The target was prefoldin subunit 2 from Saccharomycetaceae, part of a chaperone that delivers unfolded proteins to chaperonin. The binder was a 126-residue nanobody, numbered sequentially rather than by an antibody scheme.

Target sequence: MEQRNNVFQAKYNEYKQILEELQTKIIELGHDKDEHTIVIKTLKDAEPTRKCYRMIGGALVESDVQTSLPILETKKENIEGTISKMKETLIQTAKEFEKWKKDNKIQVVKN

Starting nanobody: EVQLLESGGGLVQAGDSLRLSCAASGRTSRLPTSGWFRQAPGKEREFVAAIRRITGKTYYADSVKGRFTISRDNAKNTVYLQMNSLKPEDTAIYYCAATWLLFDSDYYEPDEFDYWGQGTQVTVSS

The two are predicted to dock like this:
Amino acid sequence: MEQRNNVFQAKYNEYKQILEELQTKIIELGHDKDEHTIVIKTLKDAEPTRKCYRMIGGALVESDVQTSLPILETKKENIEGTISKMKETLIQTAKEFEKWKKDNKIQVVKN
Amino acid sequence: EVQLLESGGGLVQAGDSLRLSCAASGRTSRLPTSGWFRQAPGKEREFVAAIRRITGKTYYADSVKGRFTISRDNAKNTVYLQMNSLKPEDTAIYYCAATWLLFDSDYYEPDEFDYWGQGTQVTVSS
């Protein structure tokens, strides 16, 4: 019956969807990390009490360097941690996908 | 705004059954692992169960094995927790969660999950 082929196609599409979503999110987070890196570098050269502004929910919020710098460094570290977790998931999912494709070719060869 | 939405909580008596649902939308419907956590009054949030989206493999905390069953419907956007033989110590707020990690053990810390619902109350009276 065609039930087995439908199951294989659905699982193939799920693997592709997860891999694509992981890759897309990793790229988005990479851009966020790079932006934080640039701002952190700039703030490290400024006086700690110097006023600065952050965009929060579409609004500019007044702050200063000594308050903003640790917040930005923590955010960058969190982004890096998430990227690392997602890269491991991407690698493991890709390995599972290749194994799954190989196993099904072995099963399909039989008449 | 809310990407994980729990439902199905309520007040029941010991020995009863209850089924919780978690509807996922947006990005959370595409993550590889979904799960349930719970938090009793005065206690830390603890792992209950998890399911991998692609393989359907399930994982359970020791305290719920044999009584609770996590499952996923064919729509792929809803995860369920069937809770049987409920006890007063199962009283808690139950949270749906999702993570980018692939789950391969019967224990996870809450900080290993990336998305959370707002919770649904389950109260089991004696």

The site lay on two helical stretches of the target, Lys11 to Glu28 and Thr82 to Glu96, which mix charged and nonpolar side chains. All structures were computed, and every binding outcome was inferred from them rather than measured. Each mutant was compared with the template, the best design up to that point. Edited residues always belong to the nanobody.

## Mutant 1

Ile54 to Arg was combined with Glu112 to Trp. Ile54, in CDR2, lay against target Lys11, Glu14, Tyr15 and Ile18; Glu112, in CDR3, made no consistent contact. The mutant ranked far lower and could not be placed reliably. A charged arginine may suit that partly nonpolar patch poorly, but neither edit was isolated.

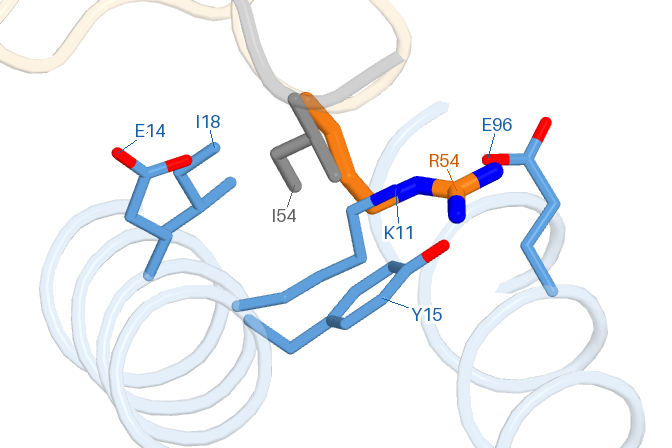
Ile54 to Arg overlaid on the template pose near Lys11, Glu14, Tyr15 and Ile18, with the old side chain gray, the new one orange and target residues blue. Throughout, dashed lines are the polar contacts of just the one model drawn; the description keeps to bonds found in a majority of the models.

## Mutant 2

Arg53 to Glu reversed a CDR2 charge. The arginine had hydrogen-bonded to target Gln17 and touched Ile18. Predicted affinity increased, and this became the template. Glu53 only grazed target Glu14, but CDR1 contacts shifted: Arg30 gained a salt bridge to Glu14 and Thr28 met Glu21, while Arg27 lost its bridges to Glu21 and Glu28. The benefit was probably indirect.

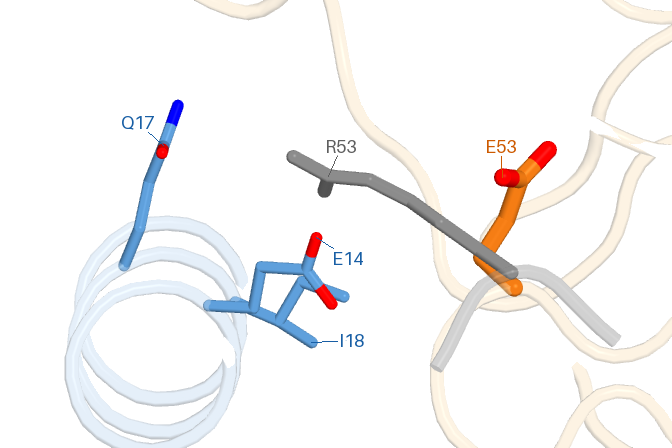
Arg53 to Glu, with target Glu14, Gln17 and Ile18.

## Mutant 3

Trp100 to Leu accompanied Leu102 to Gln in CDR3. Trp100 spanned target Glu21, Leu22, Lys25 and Met86, Leu102 rested on Thr89 and Gln92, and both backbones hydrogen-bonded to Thr89. Predicted affinity fell steeply, leaving no dependable binding arrangement. Both edits plausibly cost nonpolar coverage.

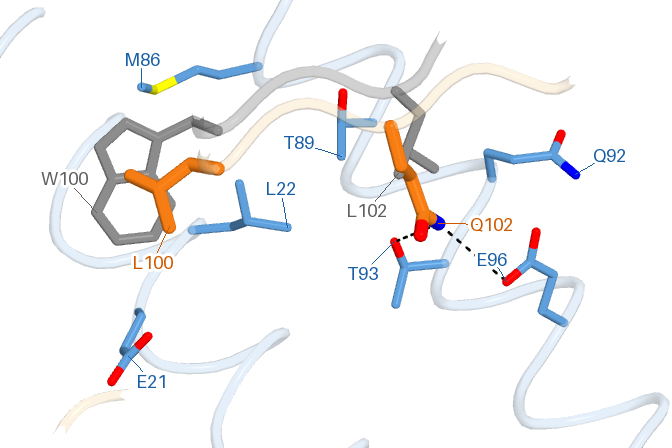
Trp100 to Leu and Leu102 to Gln, with target Glu21, Leu22, Met86, Thr89 and Gln92.

## Mutant 4

Ile54 to Leu moved the branch point of a side chain touching target Lys11, Glu14, Tyr15 and Ile18. The ranking was essentially unchanged, so the template stayed. Leucine kept the backbone hydrogen bond to Lys11 but no longer packed against it, and binder Trp100 lost contact with Glu21. Similar size and hydrophobicity apparently sufficed.

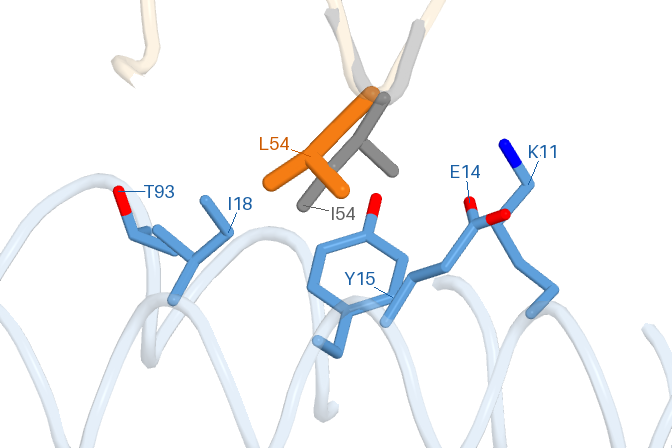
Ile54 to Leu, with target Lys11, Glu14, Tyr15 and Ile18.

## Mutant 5

Trp100 to Met was paired with Leu102 to Gln, altering the residues that covered target Leu22, Met86, Thr89 and their neighbours. The mutant scored far below the template, with its placement unresolved. Flexible methionine may not replace a broad ring, although the glutamine shared with mutant 3 could explain both results.

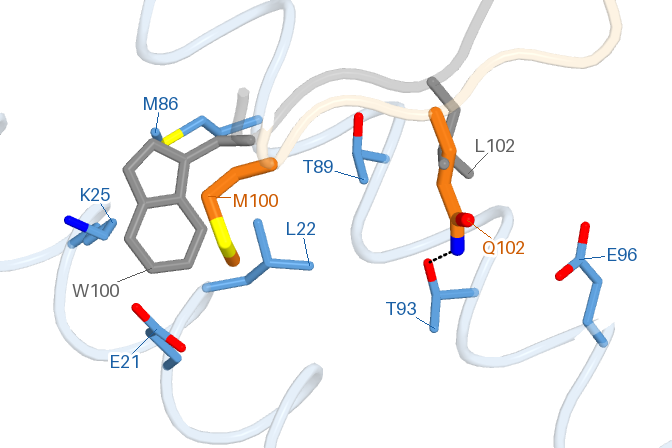
Trp100 to Met and Leu102 to Gln, with target Glu21, Leu22, Lys25, Met86 and Thr89.

## Mutant 6

Arg52 to Lys retained the charge of a CDR2 residue salt-bridged to target Glu96. Predicted affinity decreased sharply, and no credible complex emerged. Arginine's greater reach and paired hydrogen bonds to a carboxylate probably mattered beyond charge alone.

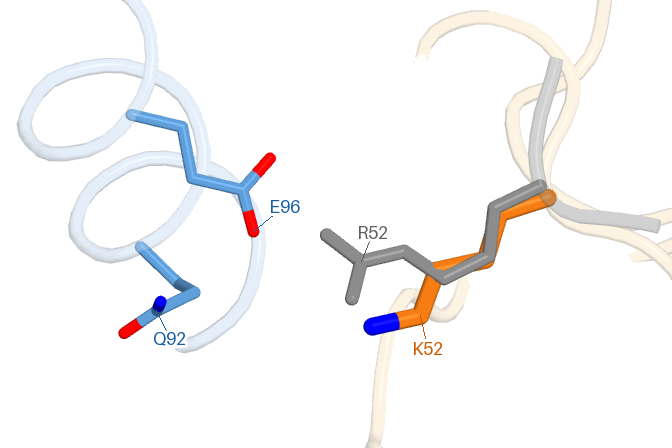
Arg52 to Lys, with target Gln92 and Glu96.

## Mutant 7

Thr28 to Trp came with Arg30 to Ser in CDR1. Thr28 touched target Glu21, while Arg30 contacted Ile18 and formed a salt bridge with Glu14. The mutant ranked much lower and lacked a trustworthy orientation. Serine could not supply that bridge, though the bulky tryptophan may also have interfered.

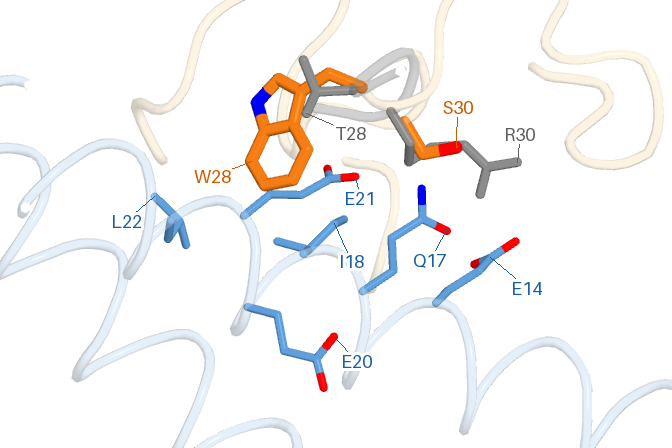
Thr28 to Trp and Arg30 to Ser overlaid on the template pose, with target Glu14, Ile18 and Glu21.

## Mutant 8

Pro32 to Trp was made with Trp100 to His. Pro32, in CDR1, sat against target Thr89, and Trp100 reached across both helices. The modelled interface deteriorated severely, with no reliable docking. Crowding at position 32 or a smaller, more polar ring at 100 could have been responsible.

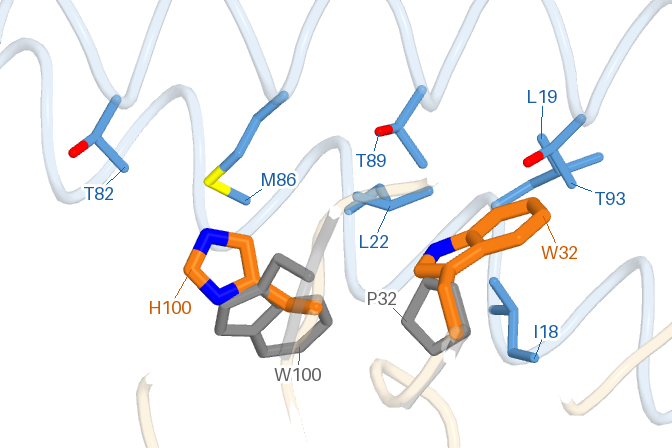
Pro32 to Trp and Trp100 to His overlaid on the template pose, with target Ile18, Leu22, Met86 and Thr89.

## Mutant 9

Thr28 to Phe enlarged a residue that touched only target Glu21. This mutant scored above the template and replaced it. The ring lay along Glu21, Thr24 and Lys25, probably benefiting from the nonpolar portions of these polar side chains. Binder Arg27 regained its bridge to Glu28 and Arg30 reached Gln17, while Ile54 lost contact with Glu14.

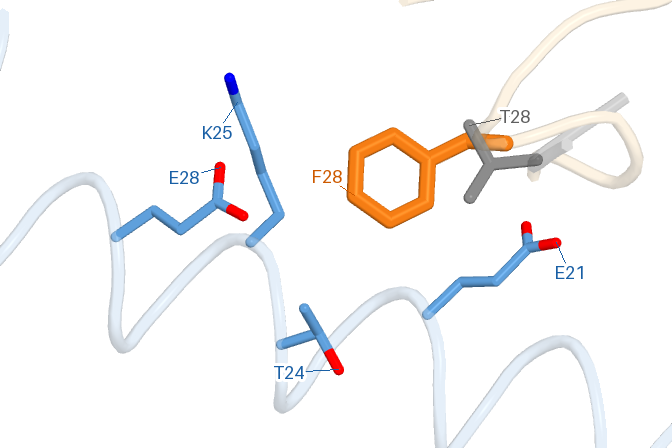
Thr28 to Phe, with target Glu21, Thr24, Lys25 and Glu28.

## Mutant 10

Pro32 to Phe was combined with Leu101 to Ala. The proline contacted target Thr89, and the CDR3 leucine lay on Lys85. Predicted affinity fell markedly, and the nanobody's position became uncertain. Added bulk at 32, lost packing at 101, or both may have been the cause.

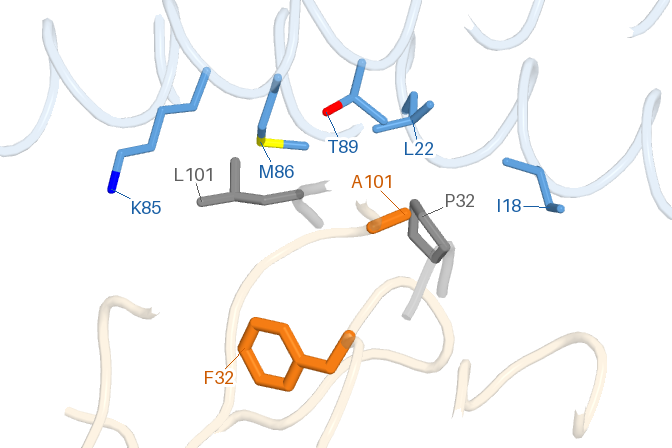
Pro32 to Phe and Leu101 to Ala, with target Leu22, Lys85, Met86 and Thr89.

## Mutant 11

Leu31 to Lys put a charge on a CDR1 residue that only brushed target Ile18. The mutant ranked lower. Lysine made the same marginal contact, and binder Arg30 lost its packing on Gln17. Leucine may help shape the loop, but the contacts offered little explanation.

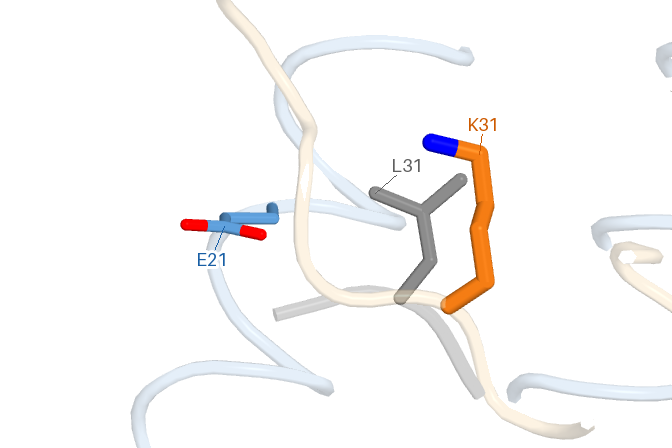
Leu31 to Lys, with target Glu21.

## Mutant 12

Pro32 to Gly and Leu101 to Asp changed the residues resting on target Thr89 and Lys85, respectively. The mutant scored well below the template and yielded no convincing complex. Glycine may have loosened CDR1, and any attraction between aspartate and Lys85 was apparently insufficient to compensate for the changes.

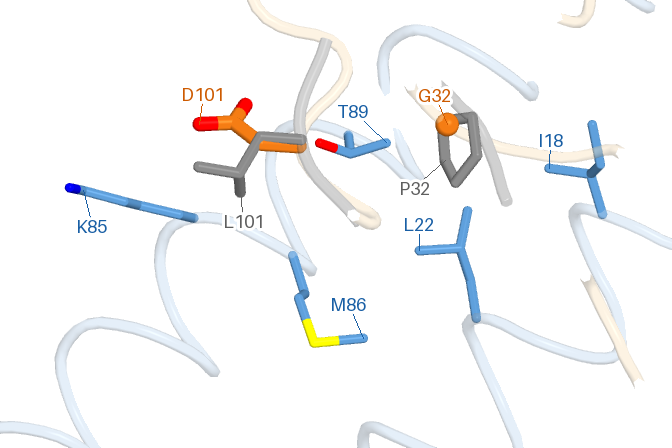
Pro32 to Gly and Leu101 to Asp overlaid on the template pose, with target Lys85, Met86 and Thr89.

## Mutant 13

Leu31 to Val accompanied Ile54 to Phe. Leu31 grazed target Ile18, whereas Ile54 touched Lys11, Tyr15 and Ile18 and hydrogen-bonded to Lys11 through its backbone. Predicted affinity decreased greatly. Val31 had no persistent contact, and Phe54 kept only Ile18. Binder Phe28, Arg30 and Asn74 lost contacts with Glu21, Gln17 and Glu14, respectively. The ring may have fitted poorly, though valine could have contributed.

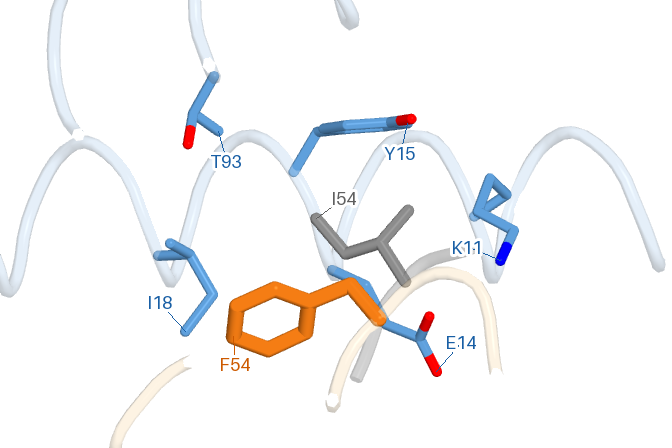
Ile54 to Phe, with target Lys11, Glu14, Tyr15 and Ile18.

## Mutant 14

Leu101 to Phe was paired with Asp114 to Ala in CDR3. Leu101 touched target Lys85, and Asp114 had no regular partner. The modelled interface improved, and both edits entered the template. Phe101 covered Thr82 and Met86 as well as Lys85, and binder Ile54 recovered its contact with Glu14. Ala114 stayed uninvolved, making broader aromatic packing the likelier explanation, although the edits were not separated.

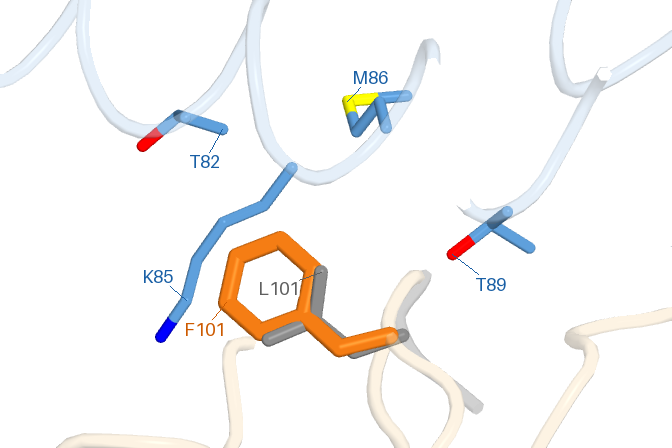
Leu101 to Phe, with target Thr82, Lys85, Met86 and Thr89.

## Mutant 15

Leu31 to Lys was tried on the updated template, where leucine lightly touched target Ile18 and Glu21. Predicted affinity fell. Lysine only skimmed Ile18 and formed no bridge to Glu21, although binder Arg30 gained one to Glu14. As in mutant 11, the cost may have lain within the loop.

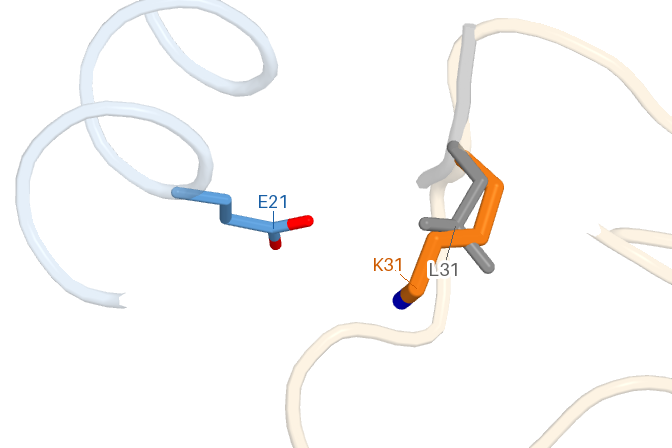
Leu31 to Lys on the updated template, with target Glu21.

## Mutant 16

Arg30 to Tyr replaced a residue that lay on target Gln17 and made a backbone hydrogen bond to Glu21. The mutant ranked far lower, without a well-defined placement. Together with mutant 7, this suggested that a long, positive side chain suited the acidic surface around Glu14 and Glu21.

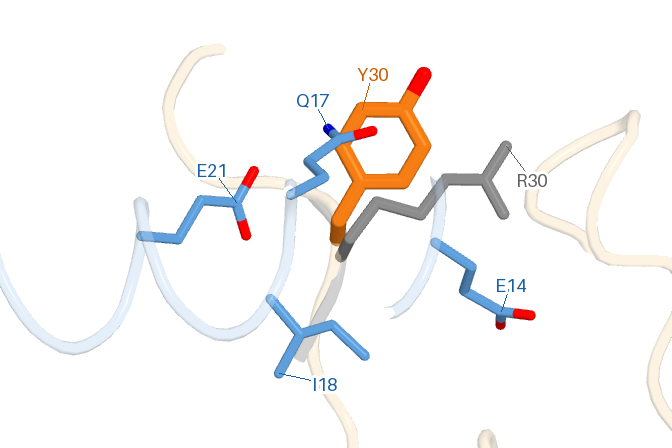
Arg30 to Tyr overlaid on the template pose, with target Glu14, Gln17, Ile18 and Glu21.

## Mutant 17

Arg52 to Lys was revisited, with the arginine still bridged to target Glu96. The mutant scored far below the template. Lysine held no consistent target contact, supporting the inference that this bridge depended on arginine's geometry.

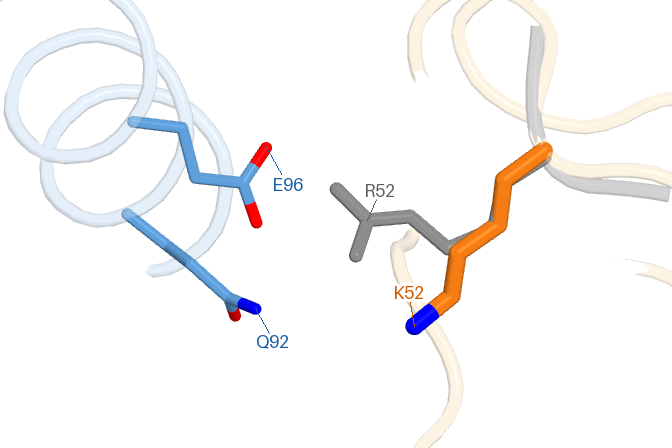
Arg52 to Lys on the updated template, with target Gln92 and Glu96.

## What the predictions favored

Mutant 14 was the best design, carrying Arg53 to Glu, Thr28 to Phe, Leu101 to Phe and Asp114 to Ala. It ranked far higher than the start, and its interface was predicted with moderate confidence.

Final nanobody: EVQLLESGGGLVQAGDSLRLSCAASGRFSRLPTSGWFRQAPGKEREFVAAIREITGKTYYADSVKGRFTISRDNAKNTVYLQMNSLKPEDTAIYYCAATWFLFDSDYYEPDEFAYWGQGTQVTVSS

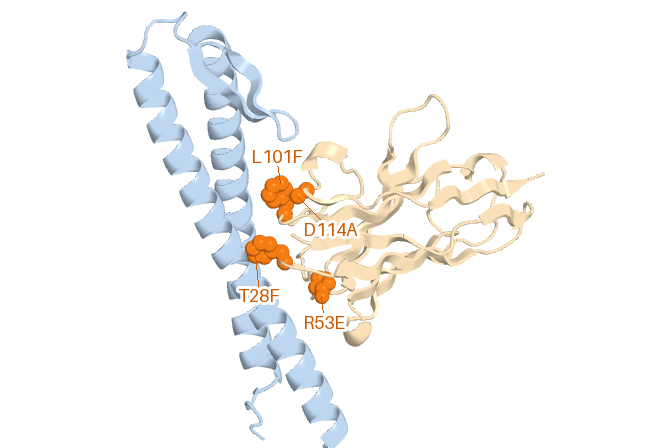
The final complex, with the target pale blue, the nanobody pale orange and side chains differing from the start as orange spheres.

The predictions favored aromatic binder residues lying along the helices: Phe28 on target Glu21, Thr24, Lys25 and Glu28, Phe101 on Thr82, Lys85 and Met86, and Trp100 across Leu22 and Met86. Pro32 and Leu102 added packing on Thr89. Changes at 32, 100 and 102 always fared badly, but were tested only in pairs.

Binder position 54 suited isoleucine or leucine against target Tyr15 and Ile18, whereas mutants with arginine or phenylalanine there ranked far lower. Arginine was preferred at 52, facing Glu96, and at 30, beside the acidic stretch, yet glutamate outranked it at 53. The clearest edits to avoid, each lowering predicted affinity on its own, were lysine at 31 or 52 and tyrosine at 30.